# A nanobody against a Planctomycetia ferritin/DPS domain protein

The surface this nanobody covers is mostly helical, with adjoining loops, and mixes charged and polar side chains with nonpolar patches. It belongs to a ferritin/DPS domain-containing protein from Planctomycetia. Every structure and binding effect here is computed, not measured.

Target: MSNPRTVYEILQLLEKYHGQRRATYSRLAGDATDAMAQILLEHLVVLEDHSLKVVQGEMQQLDPKHATYLTSGPVLSQEVTHAGDCHCAGDPTFQESLACALESDHLLDQLLHRLEGCSAAPSVLGLAKRLRDLEETKGRQIANFTRMD

Starting nanobody: QVKLEESGGGSVQTGGSLRLTCAASGRTDSIYLMGWFRQAPGKEREFVSGINPEFGTTGYADSVKGRFTISRDNAKNTVDLQMNSLKPEDTAIYYCAALASELREGEFEGLNYWGQGTQVTVSS

Co-folded model of the target and the binder:
């Protein structure tokens, strides 16, 4: 089975996603020739690192009672399960870096919306809300950064 | 790839104790939950207790909190369920479970392993 069916598996996917994005942005920042791209990529590393740590905390605290099956597992496309894979240009401009990050995050948003539909358990709904709030905050931080000056 | 062997079931009077043991063998490195489910006649299988082998976090159904204790011996890949203060309502077939997941190249290979079940009967 290729789709996650449990809350723990959803958290594993999120952990892999944020870890892969952090690694990608760190590598691109180190090689960047566009100064504004480098600055954005360094900021993205910080944001992905924060998200990764939040997800890992959720995994550690997850009650095994709630780690089990969702009422219905989210159906995920191959694009969502591979959203963490690098698809950014090798030496991206500022705009290419921004587009890469937003496109990747948009795919992840689909997963988070479906999680809310998979269980009526209050603890799962609370987790889903915390994860969505994390991604919304990240999105606002990216938007604020790109509006500076 | 994971085999589960259960032991420890039986009959006791109300207020008694039993200890269930489940031994896992095979490829256990992708297991994220080991634990126990139970099924009483005419009811659906329900979660009893579980442990995350990586983090050691335990969880219990509300109906057994304070009476049941789960523990794991990582060296032996065993999970024990100590059941105290047993009630007639605890009568069921108890199944050991191992839930495993492996994420490779963006695809989950989730596998659920179940023991054969052991009967626990609590008489008045």
């Amino acid at each position: 089975m290729s789709n996650p069916r449990t809350v723990y598996e959803i958290l594993q996917l999120l952990e892999k996603y944020h870890g892969q994005r952090r690694a990608t942005y760190s590598r691109l920042a180190g090689d960047a020739t566009d100064a504004m791209a480098q600055i954005l990529l360094e900021h993205l590393v910080v944001l992905e690192d924060h998200s990764l740590k939040v997800v890992q905390g959720e995994m550690q605290q997850l009650d095994p009672k709630h780690a089990t099956y969702l009422t219905s597992g989210p159906v995920l496309s191959q694009e969502v399960t591979h959203a963490g894979d690098c698809h950014c240009a090798g030496d991206p401009t500022f705009q290419e870096s921004l587009a890469c990050a937003l496109e990747s995050d948009h795919l992840l948003d689909q997963l988070l919306h479906r999680l809310e539909g998979c269980s009526a358990a209050p603890s799962v709904l609370g987790l889903a809300k915390r994860l969505r709030d994390l991604e919304e905050t990240k999105g606002r931080q990216i938007a604020n950064f790109t509006r500076m000056d | 790839q994971v085999k589960l062997e259960e032991s420890g079931g039986g009959s006791v009077q109300t207020g008694g104790s039993l200890r269930l043991t489940c031994a896992a063998s095979g490829r256990t490195d992708s297991i994220y939950l080991m634990g126990w489910f139970r099924q009483a006649p005419g009811k659906e299988r329900e979660f009893v207790s579980g442990i995350n082998p990586e983090f050691g976090t335990t969880g219990y159904a509300d109906s057994v909190k304070g009476r049941f204790t789960i523990s794991r011996d990582n060296a032996k890949n065993t999970v024990d369920l100590q059941m105290n203060s047993l009630k007639p309502e605890d009568t069921a077939i108890y199944y050991c479970a191992a839930l495993a997941s492996e994420l490779r190249e963006g695809e989950f290979e989730g596998l659920n392993y179940w023991g054969q079940g052991t009967q626990v009967t609590v008489s008045s």

Numbering runs sequentially along each chain, not by an antibody scheme. Each trial is compared with the working design, the best so far.

## Trial 1: Y32H and G59L

Problem: Is predicted binding impaired by Y32H with G59L?

Solution: Yes, impaired. In CDR1, Y32 hydrogen-bonds to target T6 and rests against target Y8 and E9, while G59 in CDR2 grazes target D63, P64 and K65. The variant cannot be placed reliably, and this trial cannot separate the swaps.

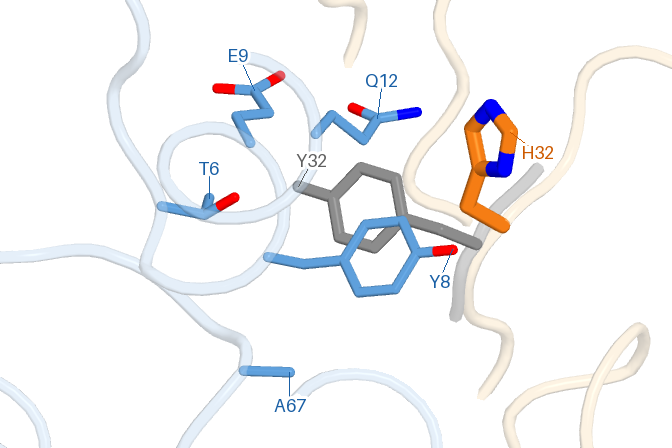
Y32H overlaid on the earlier pose, with the old side chain gray, the new one orange, and target T6, Y8, E9 and Q12 blue. In every panel, a dashed line is a polar contact in that particular model; the text counts only contacts that most of the models share.

## Trial 2: G59L

Problem: Does G59L alone favour modelled binding or disfavour it?

Solution: Disfavours it. No dependable pose emerges. Glycine has no side chain, so leucine may crowd the nearby target stretch from D63 to K65.

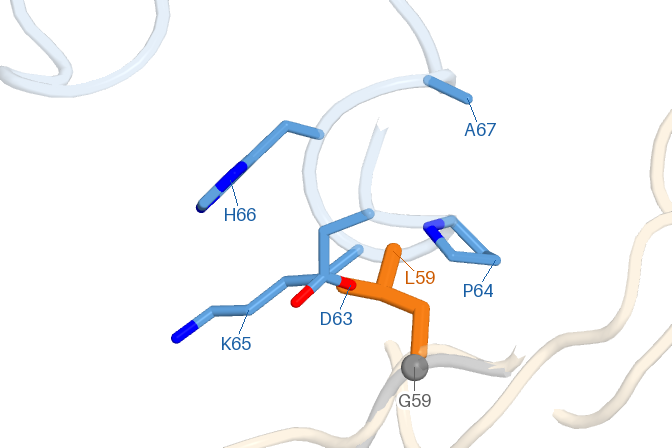
G59L overlaid on the earlier pose, with target D63 through A67.

## Trial 3: G50R

Problem: Gain, loss or no change from G50R?

Solution: A predicted loss. G50 in CDR2 just reaches target P64. The variant's placement is uncertain, but a long, charged arginine plausibly fits poorly beside that nonpolar ring.

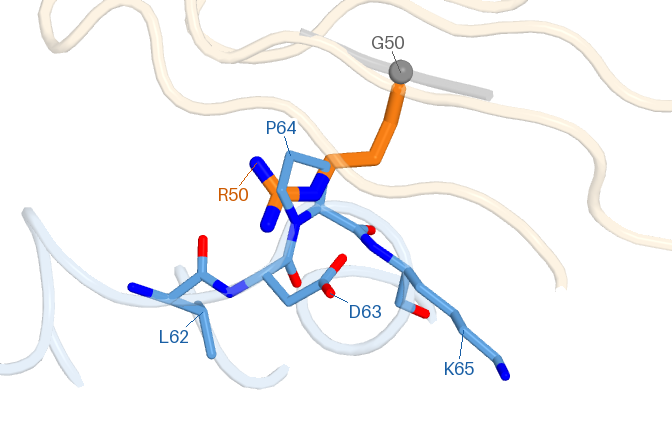
G50R overlaid on the earlier pose, with target L62 through K65.

## Trial 4: E109W

Problem: Does E109W improve predicted binding to the target?

Solution: No, it's roughly neutral. E109 in CDR3 only brushes target M1, and tryptophan finds no lasting partner, so its large ring apparently adds little. The swap is not kept.

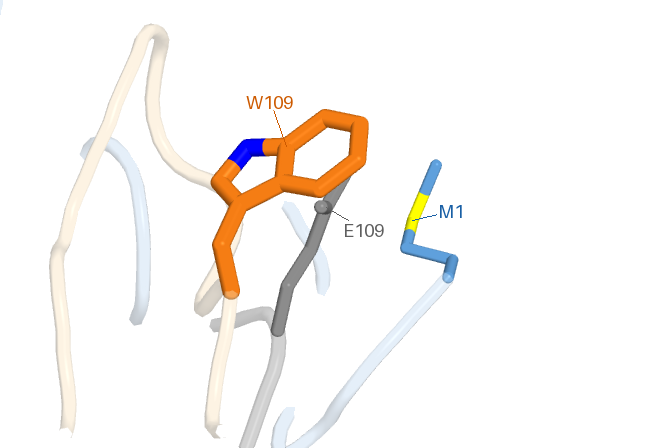
E109W with target M1.

## Trial 5: L99E

Problem: Could you tell me whether L99E improves this binder's computed affinity?

Solution: No, computed affinity drops. L99 in CDR3 leans on target T68, and with glutamate no reliable pose is found. Partly burying a charge there may be costly. The starting nanobody remains the working design.

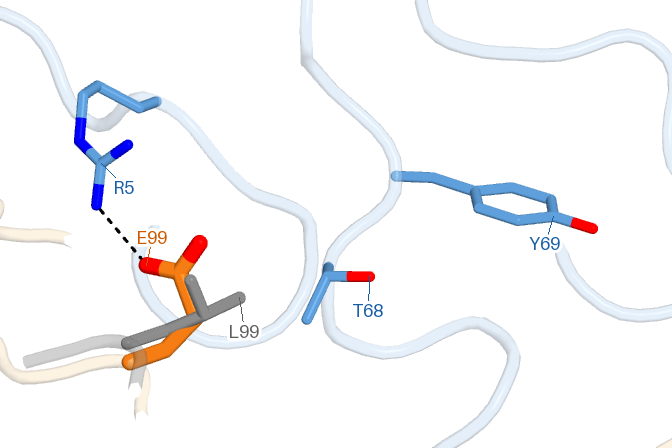
L99E with target R5, T68 and Y69.

## Trial 6: E54R

Problem: If we swap in E54R, does the binder hold onto the target any differently?

Solution: Yes, it is predicted to hold on better. E54 in CDR2 scarcely meets target Y8, whereas arginine forms a salt bridge with target E15. Offering this acidic residue an opposite charge probably explains the gain. Elsewhere, binder F108 gains a backbone hydrogen bond to target S2 and loses its packing against target Q12. E54R enters the working design.

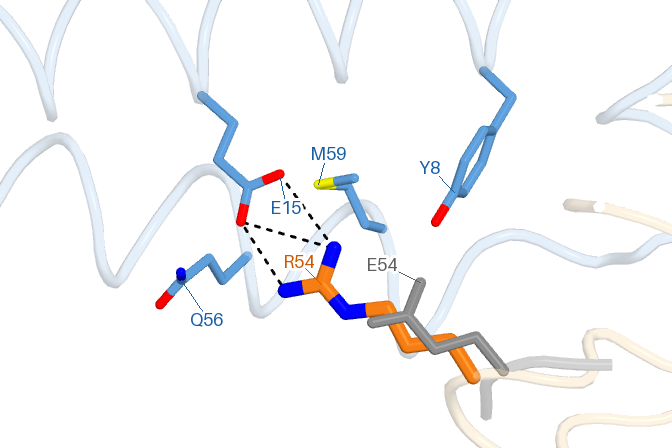
E54R with target Y8, E15, Q56 and M59.

## Trial 7: G59R and E107F

Problem: Is modelled binding impaired by G59R with E107F?

Solution: Yes, severely. G59 lightly touches target D63 and P64, while E107 in CDR3 skims target M1, S2 and Q78. The variant has no trustworthy pose. Crowding at binder position 59 would fit trial 2, but E107F may also contribute.

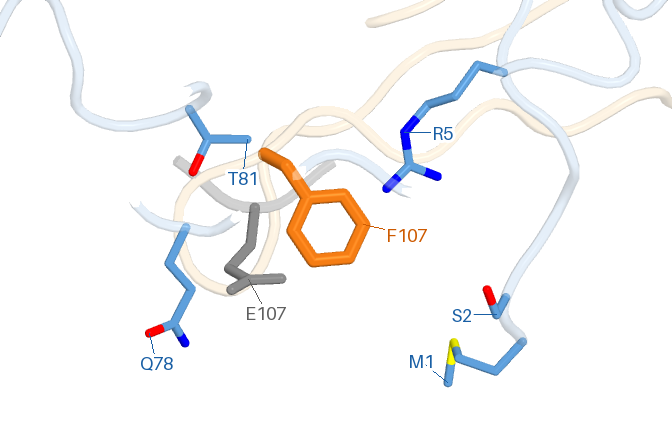
E107F with target M1, S2, R5, Q78 and T81.

## Trial 8: L99Y

Problem: Does L99Y favour predicted binding or disfavour it?

Solution: Favours it, strongly. Tyrosine lies against target T68 as leucine does, so that contact alone does not explain the gain. Elsewhere, binder Y32 gains a hydrogen bond and packing with target E9, binder N52 gains a hydrogen bond to target Y8, and binder S101 loses its bond to target E9. The larger ring may help seat the neighbouring loops. L99Y is carried forward.

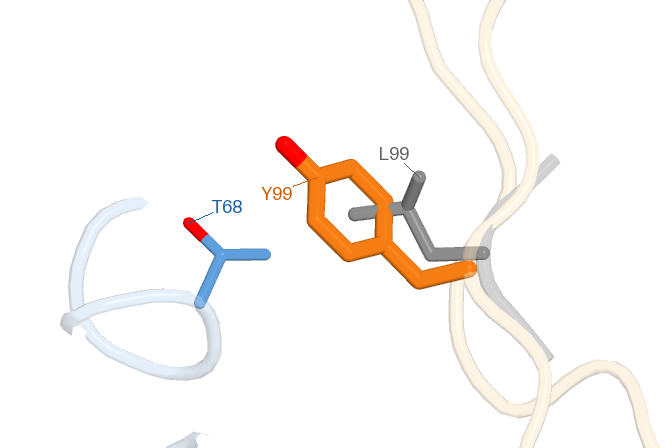
L99Y with target T68.

## Trial 9: R54Y and F55S

Problem: Gain, loss or no change from R54Y with F55S?

Solution: A large predicted loss. In CDR2, position 54 trades its salt bridge with target E15 for contact with target Q60. The F55 ring covers target M59 and Q60, whereas serine meets target Q61. The binder shifts, and its Y32 leaves target T6 and E9 for M59. New hydrogen bonds from binder N52 to the target backbone evidently do not compensate. Either swap, or both, could be responsible.

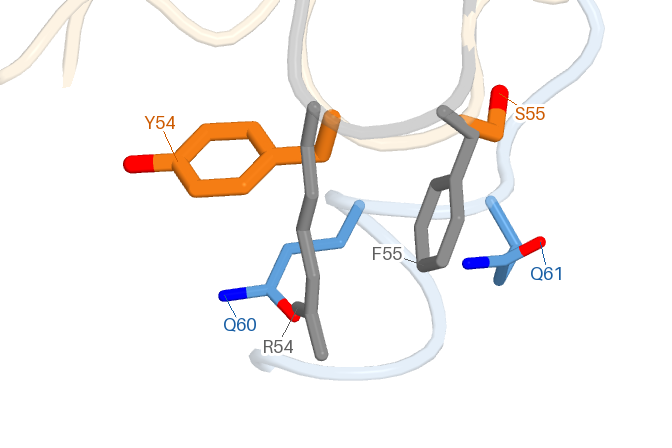
R54Y and F55S with target Q60 and Q61, the old binder overlaid on the new pose.

## Trial 10: L33I and F108Y

Problem: Does L33I with F108Y improve binding to the target?

Solution: No, it makes predicted binding far worse. Position 33 in CDR1 keeps target P64 but exchanges target T68 for Y8. Position 108 in CDR3 moves from target Q12 and L13 to target E15 and L52, and hydrogen-bonds to target Q56. The pose changes, and binder Y32 again loses its bonds to target T6 and E9. Even conservative swaps can rearrange a modelled interface, though neither is isolated here.

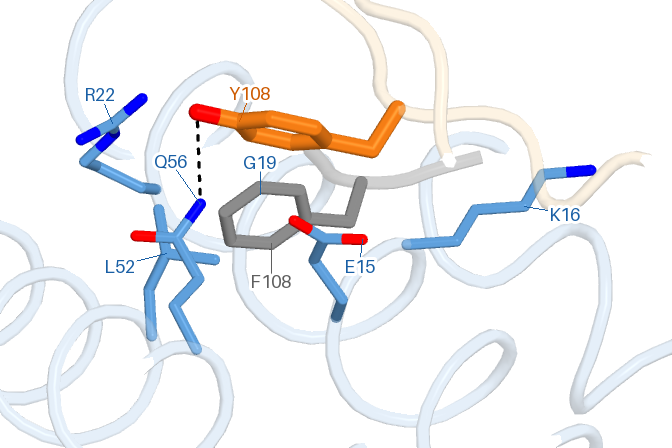
F108Y with target E15, L52 and Q56, the old binder overlaid on the new pose.

## Trial 11: N52A and Y99N

Problem: Would you tell me whether N52A with Y99N improves affinity?

Solution: No, expected affinity drops sharply. Alanine in CDR2 cannot keep asparagine's hydrogen bond to target Y8 and only grazes target P64. Binder N99 hardly reaches target T6 and T68. Both side chains shrink, probably leaving the interface underfilled, but their shares of the loss are unknown.

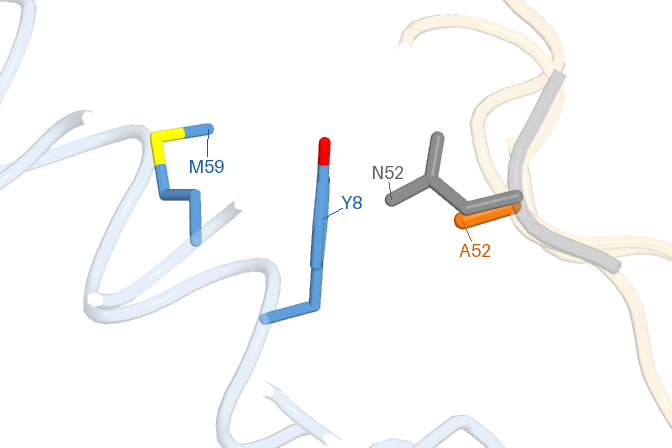
N52A with target Y8 and M59.

## Trial 12: N52L and L111K

Problem: If we swap in N52L and L111K, does the binder hold on any differently?

Solution: Yes, its modelled hold improves. Binder L52 gives up the hydrogen bond to target Y8 and instead nestles against target Y8 and P64, whose rings suit a nonpolar neighbour. Position 111 in CDR3 makes no persistent target contact before or after. That points to N52L, though only as an inference. Both swaps join the working design.

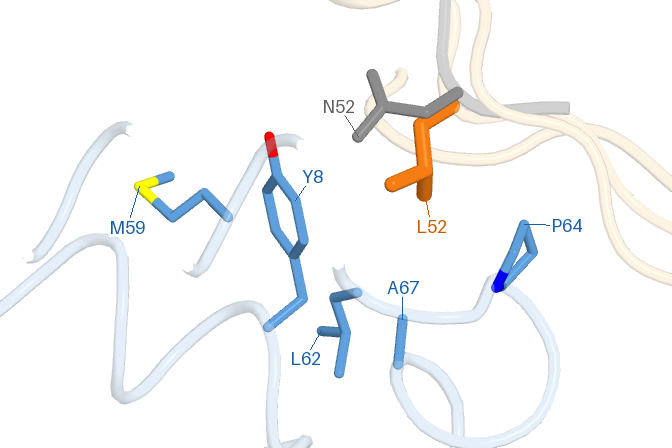
N52L with target Y8, M59, L62, P64 and A67.

## Trial 13: G59L

Problem: Is predicted binding impaired by G59L in this working design?

Solution: Yes, greatly. G59 still sits at the edge of target D63 and P64, and leucine again leaves the pose uncertain. The intervening swaps seem to have opened no room here.

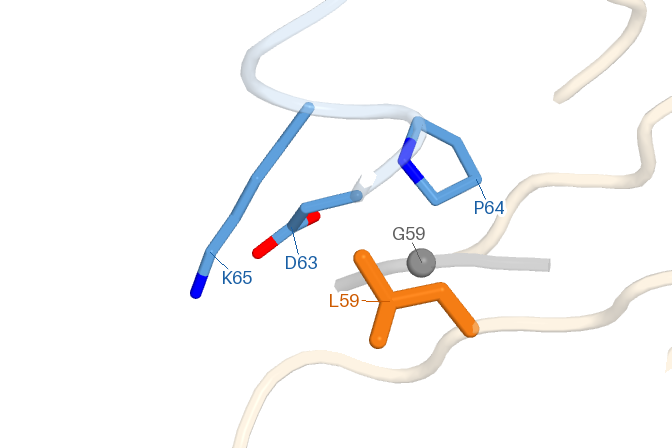
G59L with target D63, P64 and K65.

## Trial 14: L33E

Problem: Does L33E favour computed binding or disfavour it?

Solution: Disfavours it, heavily. Leucine spans target P64 and T68, while glutamate keeps only P64. Binder L52 also loses target Y8, and binder F108 loses its backbone hydrogen bond to target R5. A carboxylate probably sits poorly on this largely nonpolar patch.

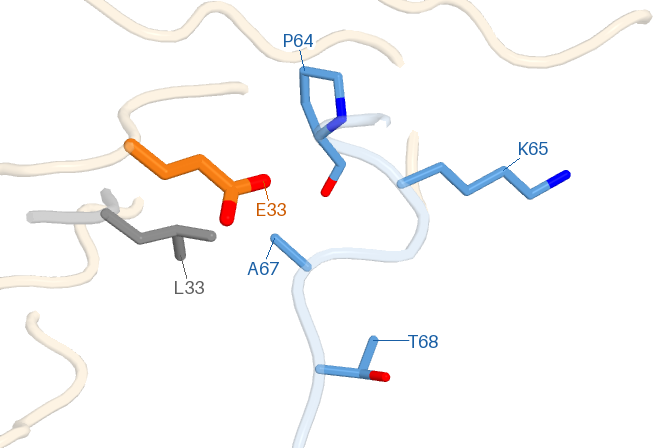
L33E with target P64, K65, A67 and T68.

## Trial 15: S101G

Problem: Gain, loss or no change from S101G?

Solution: Essentially no predicted change. S101 in CDR3 hydrogen-bonds to target Q12, and glycine does so through its backbone, which may make the hydroxyl dispensable. Binder L103, G106 and F108 gain contacts with target L13, T81 and P4 respectively, while the backbone bond from F108 to target R5 disappears. The working design keeps serine.

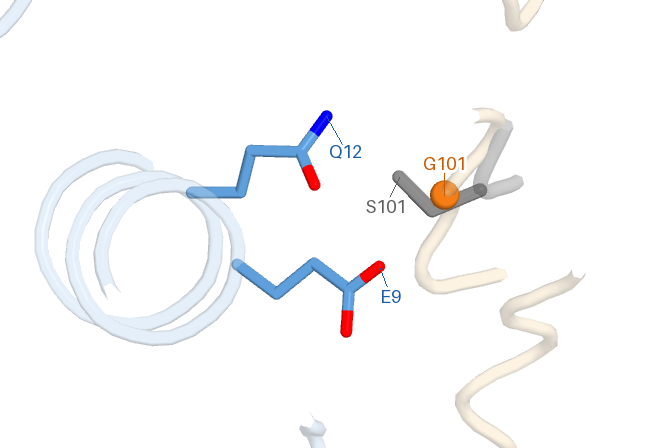
S101G with target E9 and Q12.

## The resulting design

The best design overall is that of trial 12, carrying E54R, L99Y, N52L and L111K. It is predicted to bind far better than the starting nanobody, and its interface is modelled with confidence.

Final sequence: QVKLEESGGGSVQTGGSLRLTCAASGRTDSIYLMGWFRQAPGKEREFVSGILPRFGTTGYADSVKGRFTISRDNAKNTVDLQMNSLKPEDTAIYYCAAYASELREGEFEGKNYWGQGTQVTVSS

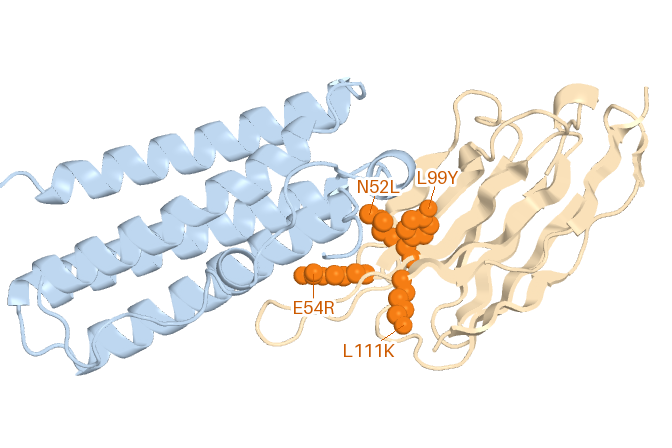
The whole final complex, with the target pale blue, the binder pale orange, and side chains that differ from the start as orange spheres.

## What this target wants

The predictions favour a positive charge at binder position 54, facing target E15, and tyrosine at 99, against target T6 and T68. Around target P64 they favour nonpolar side chains, supplied by binder L33, framework F47 and L52, although L52 is tested only alongside L111K.

Binder Y32 hydrogen-bonds to target T6 and E9, F55 covers target M59 and Q60, and F108 lies against target L13. These aromatics look worth keeping, though each is changed only in a paired swap. Binder T57, S101 and E107 add hydrogen bonds to the target's Q60 backbone, Q12 and Q78 respectively.

The predictions disfavour glutamate at binder positions 33 and 99, and bulky replacements for the glycines at 50 and 59, where sparse contact does not seem to mean spare room.